The target was a bacterial SnoaL-like domain-containing protein. Its binding site combined a helical surface with neighboring strands and loops, and presented several arginines alongside small and nonpolar residues.

Target sequence: MTERSEASVETLKAITAAFNAHDLDAIMEFFAEDCSLDMPRGPEPWGQRLTGKDAVRAGLATRFAGLPDVHYGEDRHWVSGDLGVSEWLLTGTRADGEKVCVRGCDHWEFRGGEVIRKDSYWKIVEPAT

The binder was an antibody Fv with this starting sequence: VH: QVQLQESGPGLVKPSETLSLTCTVSGFFDSNLLSHWVRQAPGKGLEWLGVILYEDIASYNTPFTSRLTISVDTSKNQFSLKLSSVTAADTAVYYCAREEAFALDHWGQGTLVTVSS VL: EIVLTQSPDFQSVTPKEKVTITCRASQSVKDYVHWYQQKPDQSPKLLIKHASTLQSGIPSRFSGSGSGTDFTLTINSLEAEDAATYYCQQDYIMPLTFGQGTKLEIK

A model of the two together, with the target as the first chain:
């Protein structure tokens, strides 16, 4: 049980720490059963939408397995009521050795201290030629 | 109502690259992660890998050096390339998608034979 | 990697009998075990997810139970159409793994 009824910066920092630990069980404890995650890429204007704790867990498991060194650094957080924003620098290495380094942000929505929505955005990094 | 259809050559020569495409049709819903699974004749199911639309894939350990899974968001397709094939790679190849964590959408499968 | 071991590998059964198939994981997978049915020359079909949740359109004679390392699929009055190979699968820890399969034949 959480004593918080609103989003807090401490909660967003704790979520980021759980992401950086790749601790799926710890991450999912923050999420409501009816949560959703909009991944930053997908076939729709909102990317790829994963609905429910099980689907969100599967998507994050795939990211951590595919980017085993993924890290969300230089994180900053803001909250207003049940809404939150995290911004960060994502770094990692793909299976083929390609480095990922991109700024992005998450828009959070809370209900009763649990996450009901995470909407993720990445900058588009153009290749240098 | 998601429908999956594998396509690609049914015969591949040893040492070449096996290349398959899965075309996804129907309504796109959240909870759909794209997977490849194969089954050698008379054998069990073997998971190959999964991909997110962000081109982040996870592969089964024996395949990490030979397997590439990719996605084409403009065509609602995801693809498999398996390099340096041998007769041991002869199998029925399935594309599958998961809704709510389990593989509940499967293609019909396509047999790929590796033979000279 | 988590190894799933099914038992038995093969069973010849008579219609109307109760059939039990087990799946043992090499370490805890909580309730992240799913069961599939595969008939000859067909794609696998999801029967049960999360150890015990029966999928829509699957006959009620199928049921699943278990958690942690020990899981069971039960068919409570086998019908001839149930002759198939059955697989358990876990996705608690990547990579996803399948059991070796259990083939049921009608006697």
């Amino acid at each position: 049980m959480t004593e918080r009824s609103e989003a807090s910066v401490e909660t967003l920092k704790a979520i980021t720490a759980a992401f950086n630990a790749h601790d799926l069980d710890a991450i999912m404890e923050f999420f409501a059963e009816d949560c959703s995650l909009d991944m930053p890429r997908g076939p729709e204007p909102w990317g790829q939408r994963l609905t429910g704790k099980d689907a969100v867990r599967a998507g994050l498991a795939t990211r951590f397995a595919g980017l085993p060194d993924v890290h969300y650094g230089e994180d900053r957080h803001w909250v207003s009521g049940d809404l939150g924003v995290s911004e960060w620098l994502l770094t990692g290495t793909r299976a083929d050795g390609e480095k990922v380094c991109v700024r992005g942000c998450d828009h959070w929505e809370f209900r009763g201290g649990e996450v009901i929505r995470k909407d993720s955005y990445w900058k588009i990094v153009e290749p240098a030629t | 109502q998601v429908q999956l259809q594998e396509s690609g050559p049914g015969l591949v020569k040893p040492s070449e690259t096996l290349s398959l495409t899965c075309t996804v049709s129907g309504f796109f819903d959240s909870n759909l992660l794209s997977h490849w699974v194969r089954q050698a004749p008379g054998k069990g199911l073997e998971w190959l890998g999964v991909i997110l639309y962000e081109d982040i894939a996870s592969y089964n350990t024996p395949f990490t050096s030979r397997l590439t899974i990719s996605v084409d968001t403009s065509k609602n397709q995801f693809s498999l390339k398996l390099s340096s094939v041998t007769a041991a790679d002869t199998a029925v190849y399935y594309c599958a998608r998961e809704e709510a964590f389990a593989l509940d959408h499967w293609g019909q499968g396509t047999l790929v034979t590796v033979s000279s | 990697e988590i190894v799933l071991t099914q038992s038995p590998d093969f069973q010849s059964v008579t219609p109307k009998e109760k059939v039990t198939i087990t799946c043992r994981a090499s370490q805890s997978v909580k309730d992240y075990v799913h069961w599939y049915q595969q008939k000859p020359d067909q794609s696998p079909k999801l029967l049960i997810k999360h150890a015990s949740t029966l999928q829509s359109g699957i006959p009620s004679r199928f049921s699943g139970s278990g958690s942690g390392t020990d899981f069971t699929l039960t068919i409570n009055s086998l019908e001839a159409e149930d002759a198939a190979t059955y697989y358990c699968q876990q996705d608690y820890i990547m990579p996803l793994t399948f059991g070796q399969g259990t083939k049921l034949e009608i006697k």

Residues were numbered sequentially along each chain rather than by an antibody scheme. All structures were modeled, and every binding outcome was a prediction drawn from those models, not a measurement. Each step was compared with the parent sequence, meaning the best design up to that point.

The first step was heavy-chain I56N in CDR-H2, where Ile56 had rested against target Gly66 and Leu67. The predicted effect was positive, and the mutation was kept. Asn56 lay against target Arg63 instead, while heavy-chain Glu54 gained a salt bridge to target Arg41. The exchange may have let the loop settle better among these arginines.

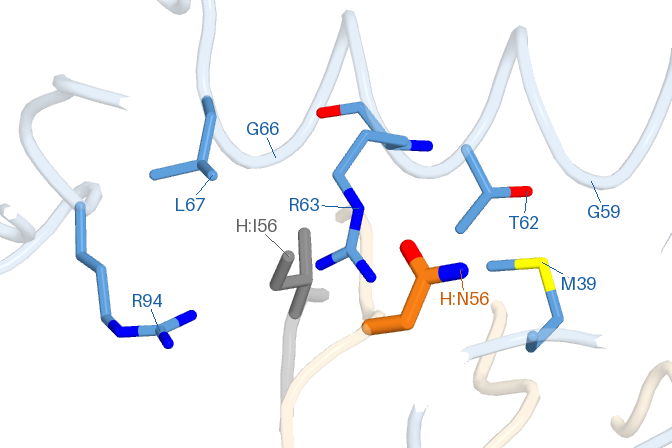
Heavy-chain I56N is shown with the old side chain in gray, the new one in orange, and target residues including Arg63, Gly66 and Leu67 in blue. Dashes in these pictures mark polar contacts in a single prediction; the text follows the consensus of the predictions, so the two can differ.

Heavy-chain L32E replaced a CDR-H1 leucine that had touched target Gln48. It gave a predicted gain and entered the parent sequence. The Glu32 backbone hydrogen-bonded to Gln48, while heavy-chain Leu52 lost its own such bond. Heavy-chain Ser30 reached target Pro43, and heavy-chain Asn31 bonded to the backbone of target Arg49. With no new salt bridge, the benefit probably came from repositioning the loop.

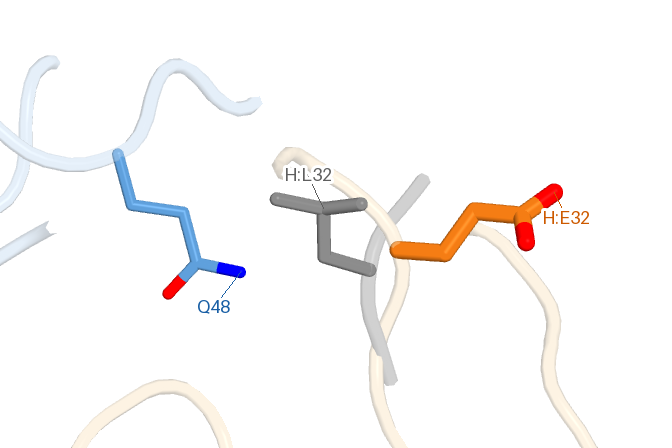
Heavy-chain L32E is shown beside target Gln48.

Heavy-chain L33F enlarged the adjacent leucine, which had contacted target Ala58. Predicted affinity was essentially unchanged, so the parent sequence stood. Phe33 covered target Leu50, Ala58 and Gly59, but heavy-chain Val50 and Leu52 lost contact with target Thr62 as Leu52 shifted toward target Gln48 and Leu50. The new packing may simply have offset the old.

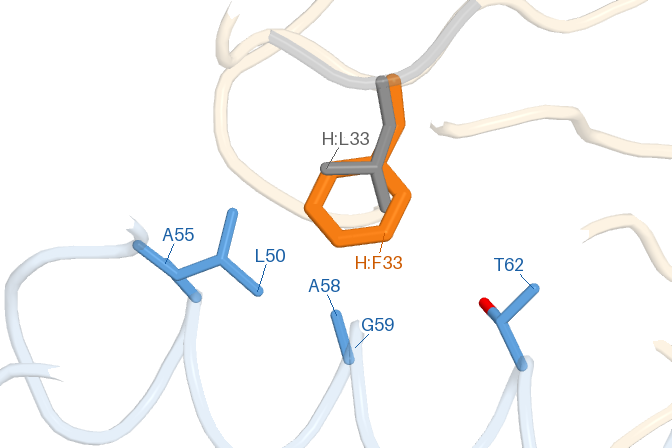
Heavy-chain L33F appears with target Leu50, Ala58, Gly59 and Thr62.

The next step combined heavy-chain L33F, S58A and E98G. Leu33 had touched target Ala58, Ser58 in CDR-H2 had touched target Thr62, and Glu98 in CDR-H3 had no lasting target contact. The combination was computed to be favorable, and all three mutations were carried forward. Phe33 again spanned target Leu50, Ala58 and Gly59, heavy-chain Ala58 met target Thr62 and Ala65, and Gly98 made no stable contact. Heavy-chain Asn31 moved its hydrogen bond to the backbone of target Thr51. Because L33F alone had been neutral, the gain presumably required one or both of the other mutations, whose effects were not separated.

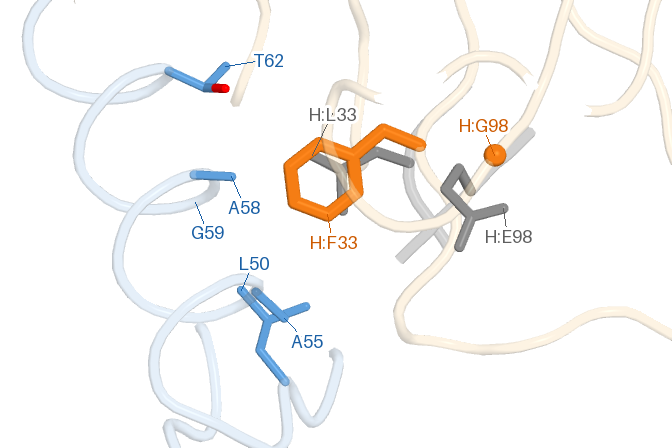
Heavy-chain L33F and E98G are shown with target Leu50, Ala58, Gly59 and Thr62.

Heavy-chain N31G removed the side chain that bonded to target Thr51 and lay against target Ala55. The predicted effect was neutral, and Asn31 was retained. Gly31 only grazed target residues 48 to 50, but heavy-chain Phe33 reached Ala55 and heavy-chain Leu52 regained its backbone bond to target Gln48. These neighbors may have compensated.

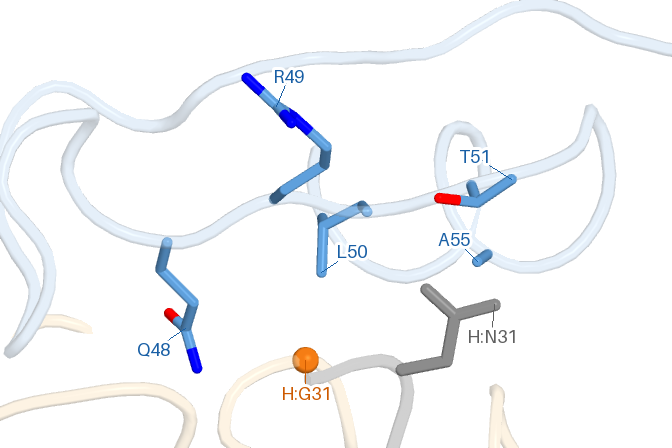
Heavy-chain N31G is drawn near target Arg49, Thr51 and Ala55.

Heavy-chain S30F and A58R were then tested with light-chain Y92K. Ser30 had hydrogen-bonded to target Gln48 and Arg49, and Ala58 had touched target Thr62 and Ala65. Tyr92, in CDR-L3, had both packed against and hydrogen-bonded to target Asp25 and Arg57. The set was expected to reduce affinity and was dropped. Phe30 met target Pro43 and Glu44, Arg58 bonded to the Thr62 backbone, and Lys92 formed a salt bridge with Asp25. However, Arg58 sat near target Arg63 and Lys92 near target Arg57. Charge repulsion was a plausible cause, although no single mutation could be blamed.

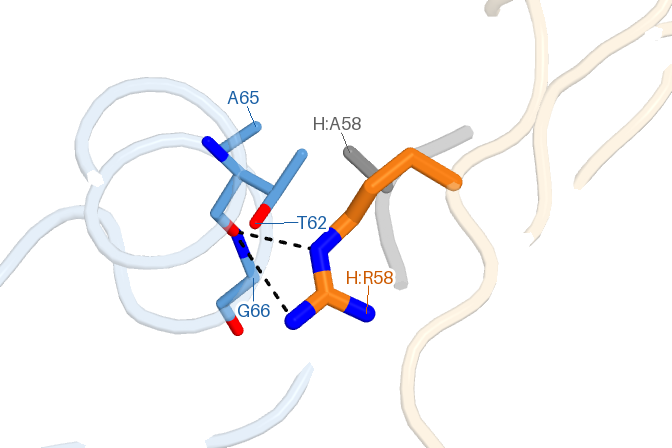
Heavy-chain A58R is shown with target Thr62, Ala65 and Gly66.

Another step joined heavy-chain S30D, N31T and L52S. Ser30 and Asn31 had supplied hydrogen bonds along the target strand from Gln48 to Thr51, while Leu52 had contacted target Gln48, Leu50 and Thr62. No clear change was predicted, and none of the three was kept. Asp30 touched target Pro43, Thr31 touched target Arg49, and Ser52 hydrogen-bonded to Gln48. The new bonding may have balanced the lost packing and the approach of Asp30 to the like-charged target Glu44.

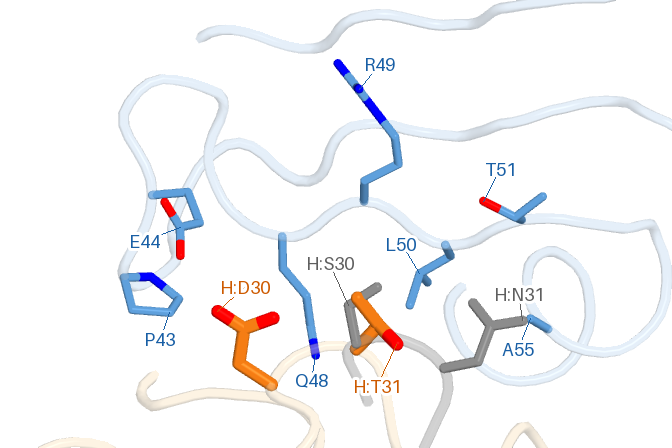
Heavy-chain S30D and N31T appear with target Pro43, Glu44, Gln48, Arg49 and Thr51.

Heavy-chain E54M replaced the CDR-H2 glutamate that paired with target Arg41. It was computed to be neutral and was not adopted. Met54 lay along Arg41, and heavy-chain Asp55 gained a salt bridge to target Arg94, perhaps making up for the one removed.

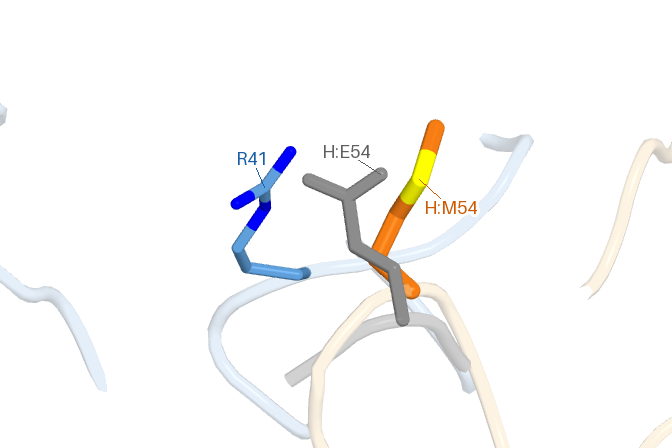
Heavy-chain E54M is shown next to target Arg41.

Heavy-chain Y59T shortened a CDR-H2 residue with no persistent target contact in the parent sequence. Predicted affinity stayed level, and Tyr59 remained. Thr59 also had no steady partner, suggesting that the ring contributed little.

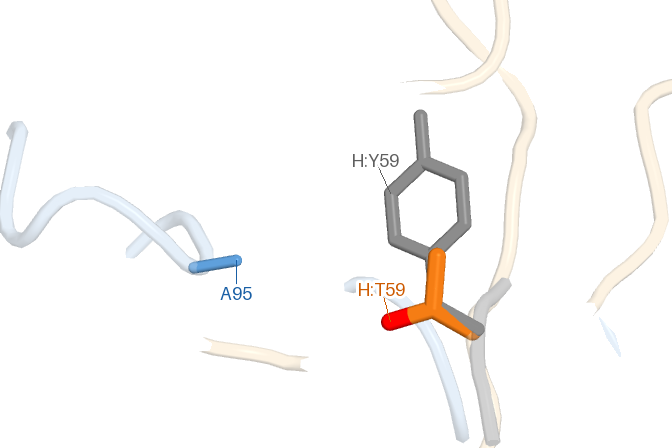
Heavy-chain Y59T is drawn with target Ala95.

Heavy-chain F33T removed the ring lying over target Leu50, Ala58 and Gly59. Neither a gain nor a loss was predicted, and Phe33 was retained. Thr33 made no lasting contact, while heavy-chain Asn31 and Ala100 gained packing against target Thr51 and Asp54, respectively. The ring therefore appeared dispensable despite its contacts.

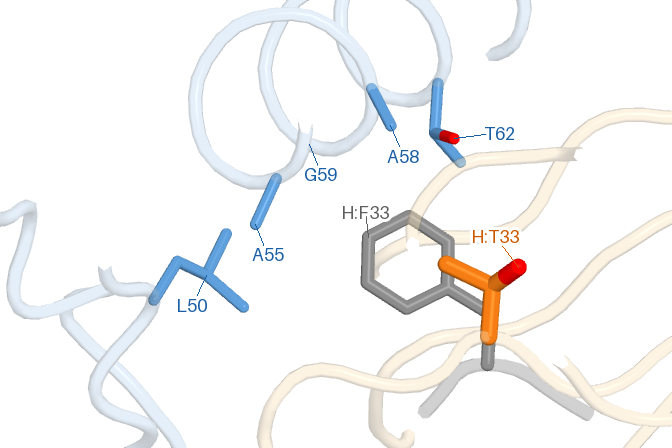
Heavy-chain F33T is shown with target Leu50, Ala58 and Gly59.

Light-chain D91G altered a CDR-L3 aspartate that had only brushed target Arg57. The predicted effect was negligible, leaving the parent sequence in place. Gly91 had no stable contact, although light-chain His50 bonded to target Asp54 and light-chain Met94 reached target Thr62. The aspartate was probably too peripheral to matter much.

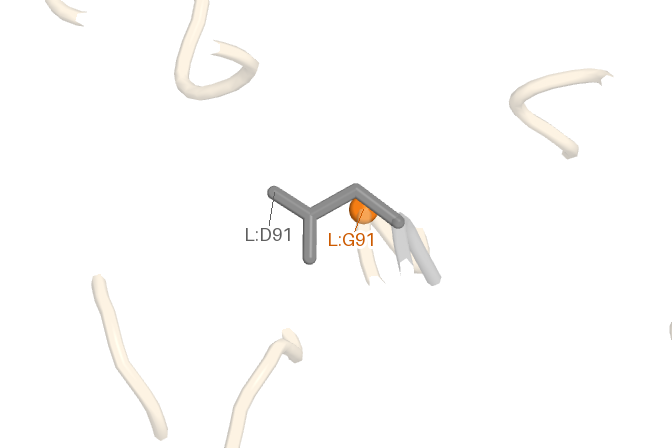
Light-chain D91G is shown with no target residue close enough to be drawn.

Heavy-chain L52W enlarged the CDR-H2 leucine set among target Gln48, Leu50 and Thr62. The result was a predicted loss, and the mutation was discarded. Trp52 kept the first two contacts and reached target Met39, but left Thr62. Since serine had been tolerated here in combination, excess bulk seemed a likelier cause than the missing contact.

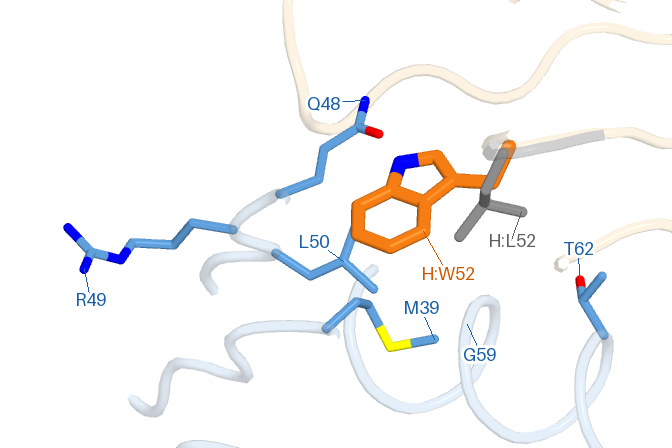
Heavy-chain L52W appears among target Met39, Gln48, Leu50 and Thr62.

Heavy-chain Y59H changed the tyrosine that lacked a steady target partner. Affinity was expected to stay about the same, and the parent sequence was retained. His59 skimmed target Ala95 and heavy-chain Thr64 settled against it, while heavy-chain Ala58 lost target Thr62. Position 59 again seemed marginal to the interface.

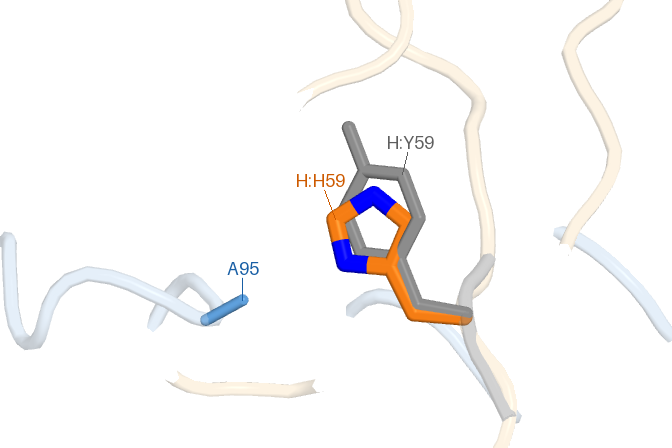
Heavy-chain Y59H is shown near target Ala95.

Heavy-chain D55L and A58I were combined with light-chain Y92W. Asp55 had touched target Arg41 and bonded through its backbone to target Arg63. Ala58 had contacted target Thr62 and Ala65, and Tyr92 had engaged target Asp25 and Arg57. The predicted effect was strongly negative, and the set was rejected. Leu55 lost steady contact with the target, whereas Ile58 kept the same partners. Trp92 preserved the packing and the backbone bond to Arg57 but lacked the hydrogen bond to Asp25, and light-chain Tyr32 traded Arg57 for a bond to target Asp54. Lost polar interactions at positions 55 and 92 may have contributed, but the effects were not isolated.

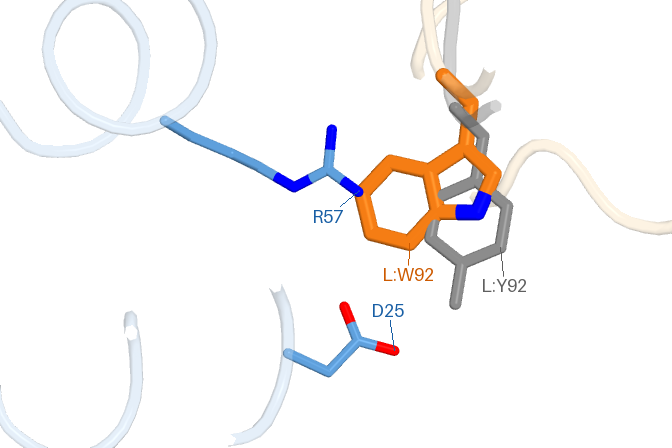
Light-chain Y92W is drawn with target Asp25 and Arg57.

Heavy-chain D55E lengthened the aspartate that contacted target Arg41 and Arg63. The computed outcome matched the parent sequence, which was kept. Glu55 exchanged those contacts for a salt bridge with target Arg94, suggesting that either acid could find a partner in this basic patch.

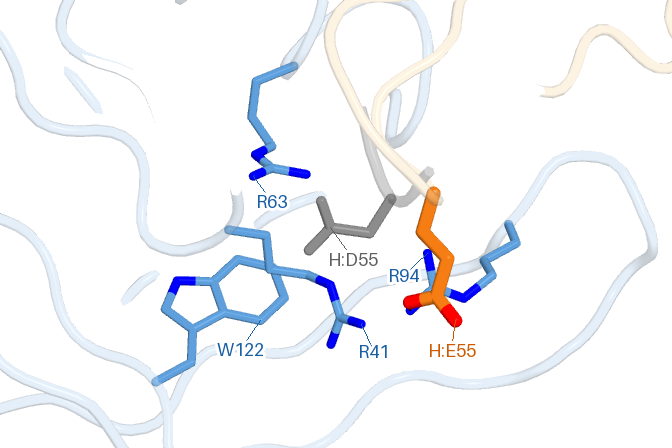
Heavy-chain D55E is shown with target Arg41, Arg63 and Arg94.

Heavy-chain N56F replaced the asparagine that lay against target Thr62 and Arg63 and bonded to the Arg63 backbone. Little change in affinity was predicted, and Asn56 stayed. Phe56 kept the packing and added target Met39, which may have offset the lost hydrogen bond. Heavy-chain Tyr53 also moved toward Met39 and away from target Gly42 and Pro43.

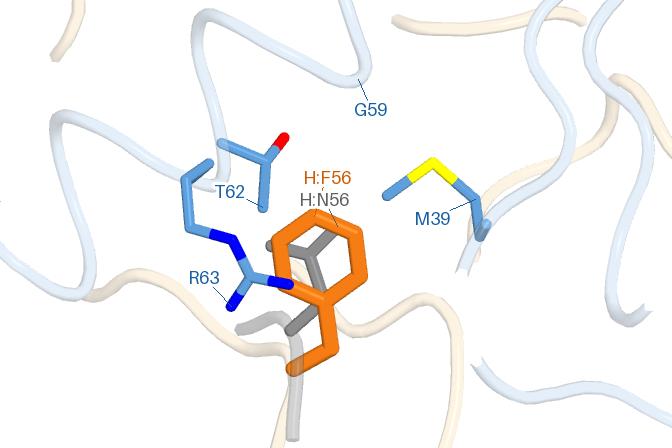
Heavy-chain N56F appears with target Met39, Thr62 and Arg63.

The best design overall came from the fourth step and carried heavy-chain L32E, L33F, I56N, S58A and E98G. It showed a large predicted gain over the starting sequence, and its interface was modeled with confidence.

Final sequence: VH: QVQLQESGPGLVKPSETLSLTCTVSGFFDSNEFSHWVRQAPGKGLEWLGVILYEDNAAYNTPFTSRLTISVDTSKNQFSLKLSSVTAADTAVYYCARGEAFALDHWGQGTLVTVSS VL: EIVLTQSPDFQSVTPKEKVTITCRASQSVKDYVHWYQQKPDQSPKLLIKHASTLQSGIPSRFSGSGSGTDFTLTINSLEAEDAATYYCQQDYIMPLTFGQGTKLEIK

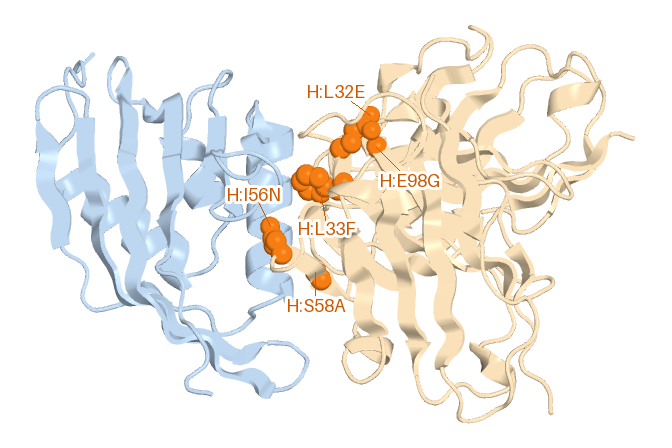
The whole complex is shown with the target in pale blue, the binder in pale orange, and side chains differing from the start as orange spheres.

Overall, the predictions favored a binder whose CDR-H2 fitted around target Arg41 and Arg63. On the heavy chain, this meant an acid at 55, asparagine or phenylalanine rather than isoleucine at 56, and glutamate or methionine at 54. They also favored glutamate over leucine at heavy-chain 32, with CDR-H1 bonding along the target strand, and heavy-chain Phe33, Ala58 and Gly98 as a group. Heavy-chain positions 31, 33 and 59 and light-chain position 91 tolerated the single mutations tested.

On the light chain, the favored design kept Tyr92, whose ring and hydrogen bonds engaged target Asp25 and Arg57, supported by Lys30 and Tyr32. Heavy-chain Phe101 and light-chain Met94 covered the target's helical alanines, although these supporting residues were never varied. The predictions disfavored tryptophan at heavy-chain 52. They also disfavored combinations that put positive charges beside target Arg57 and Arg63, or that placed more hydrophobic side chains at heavy-chain 55 and 58 and light-chain 92 together.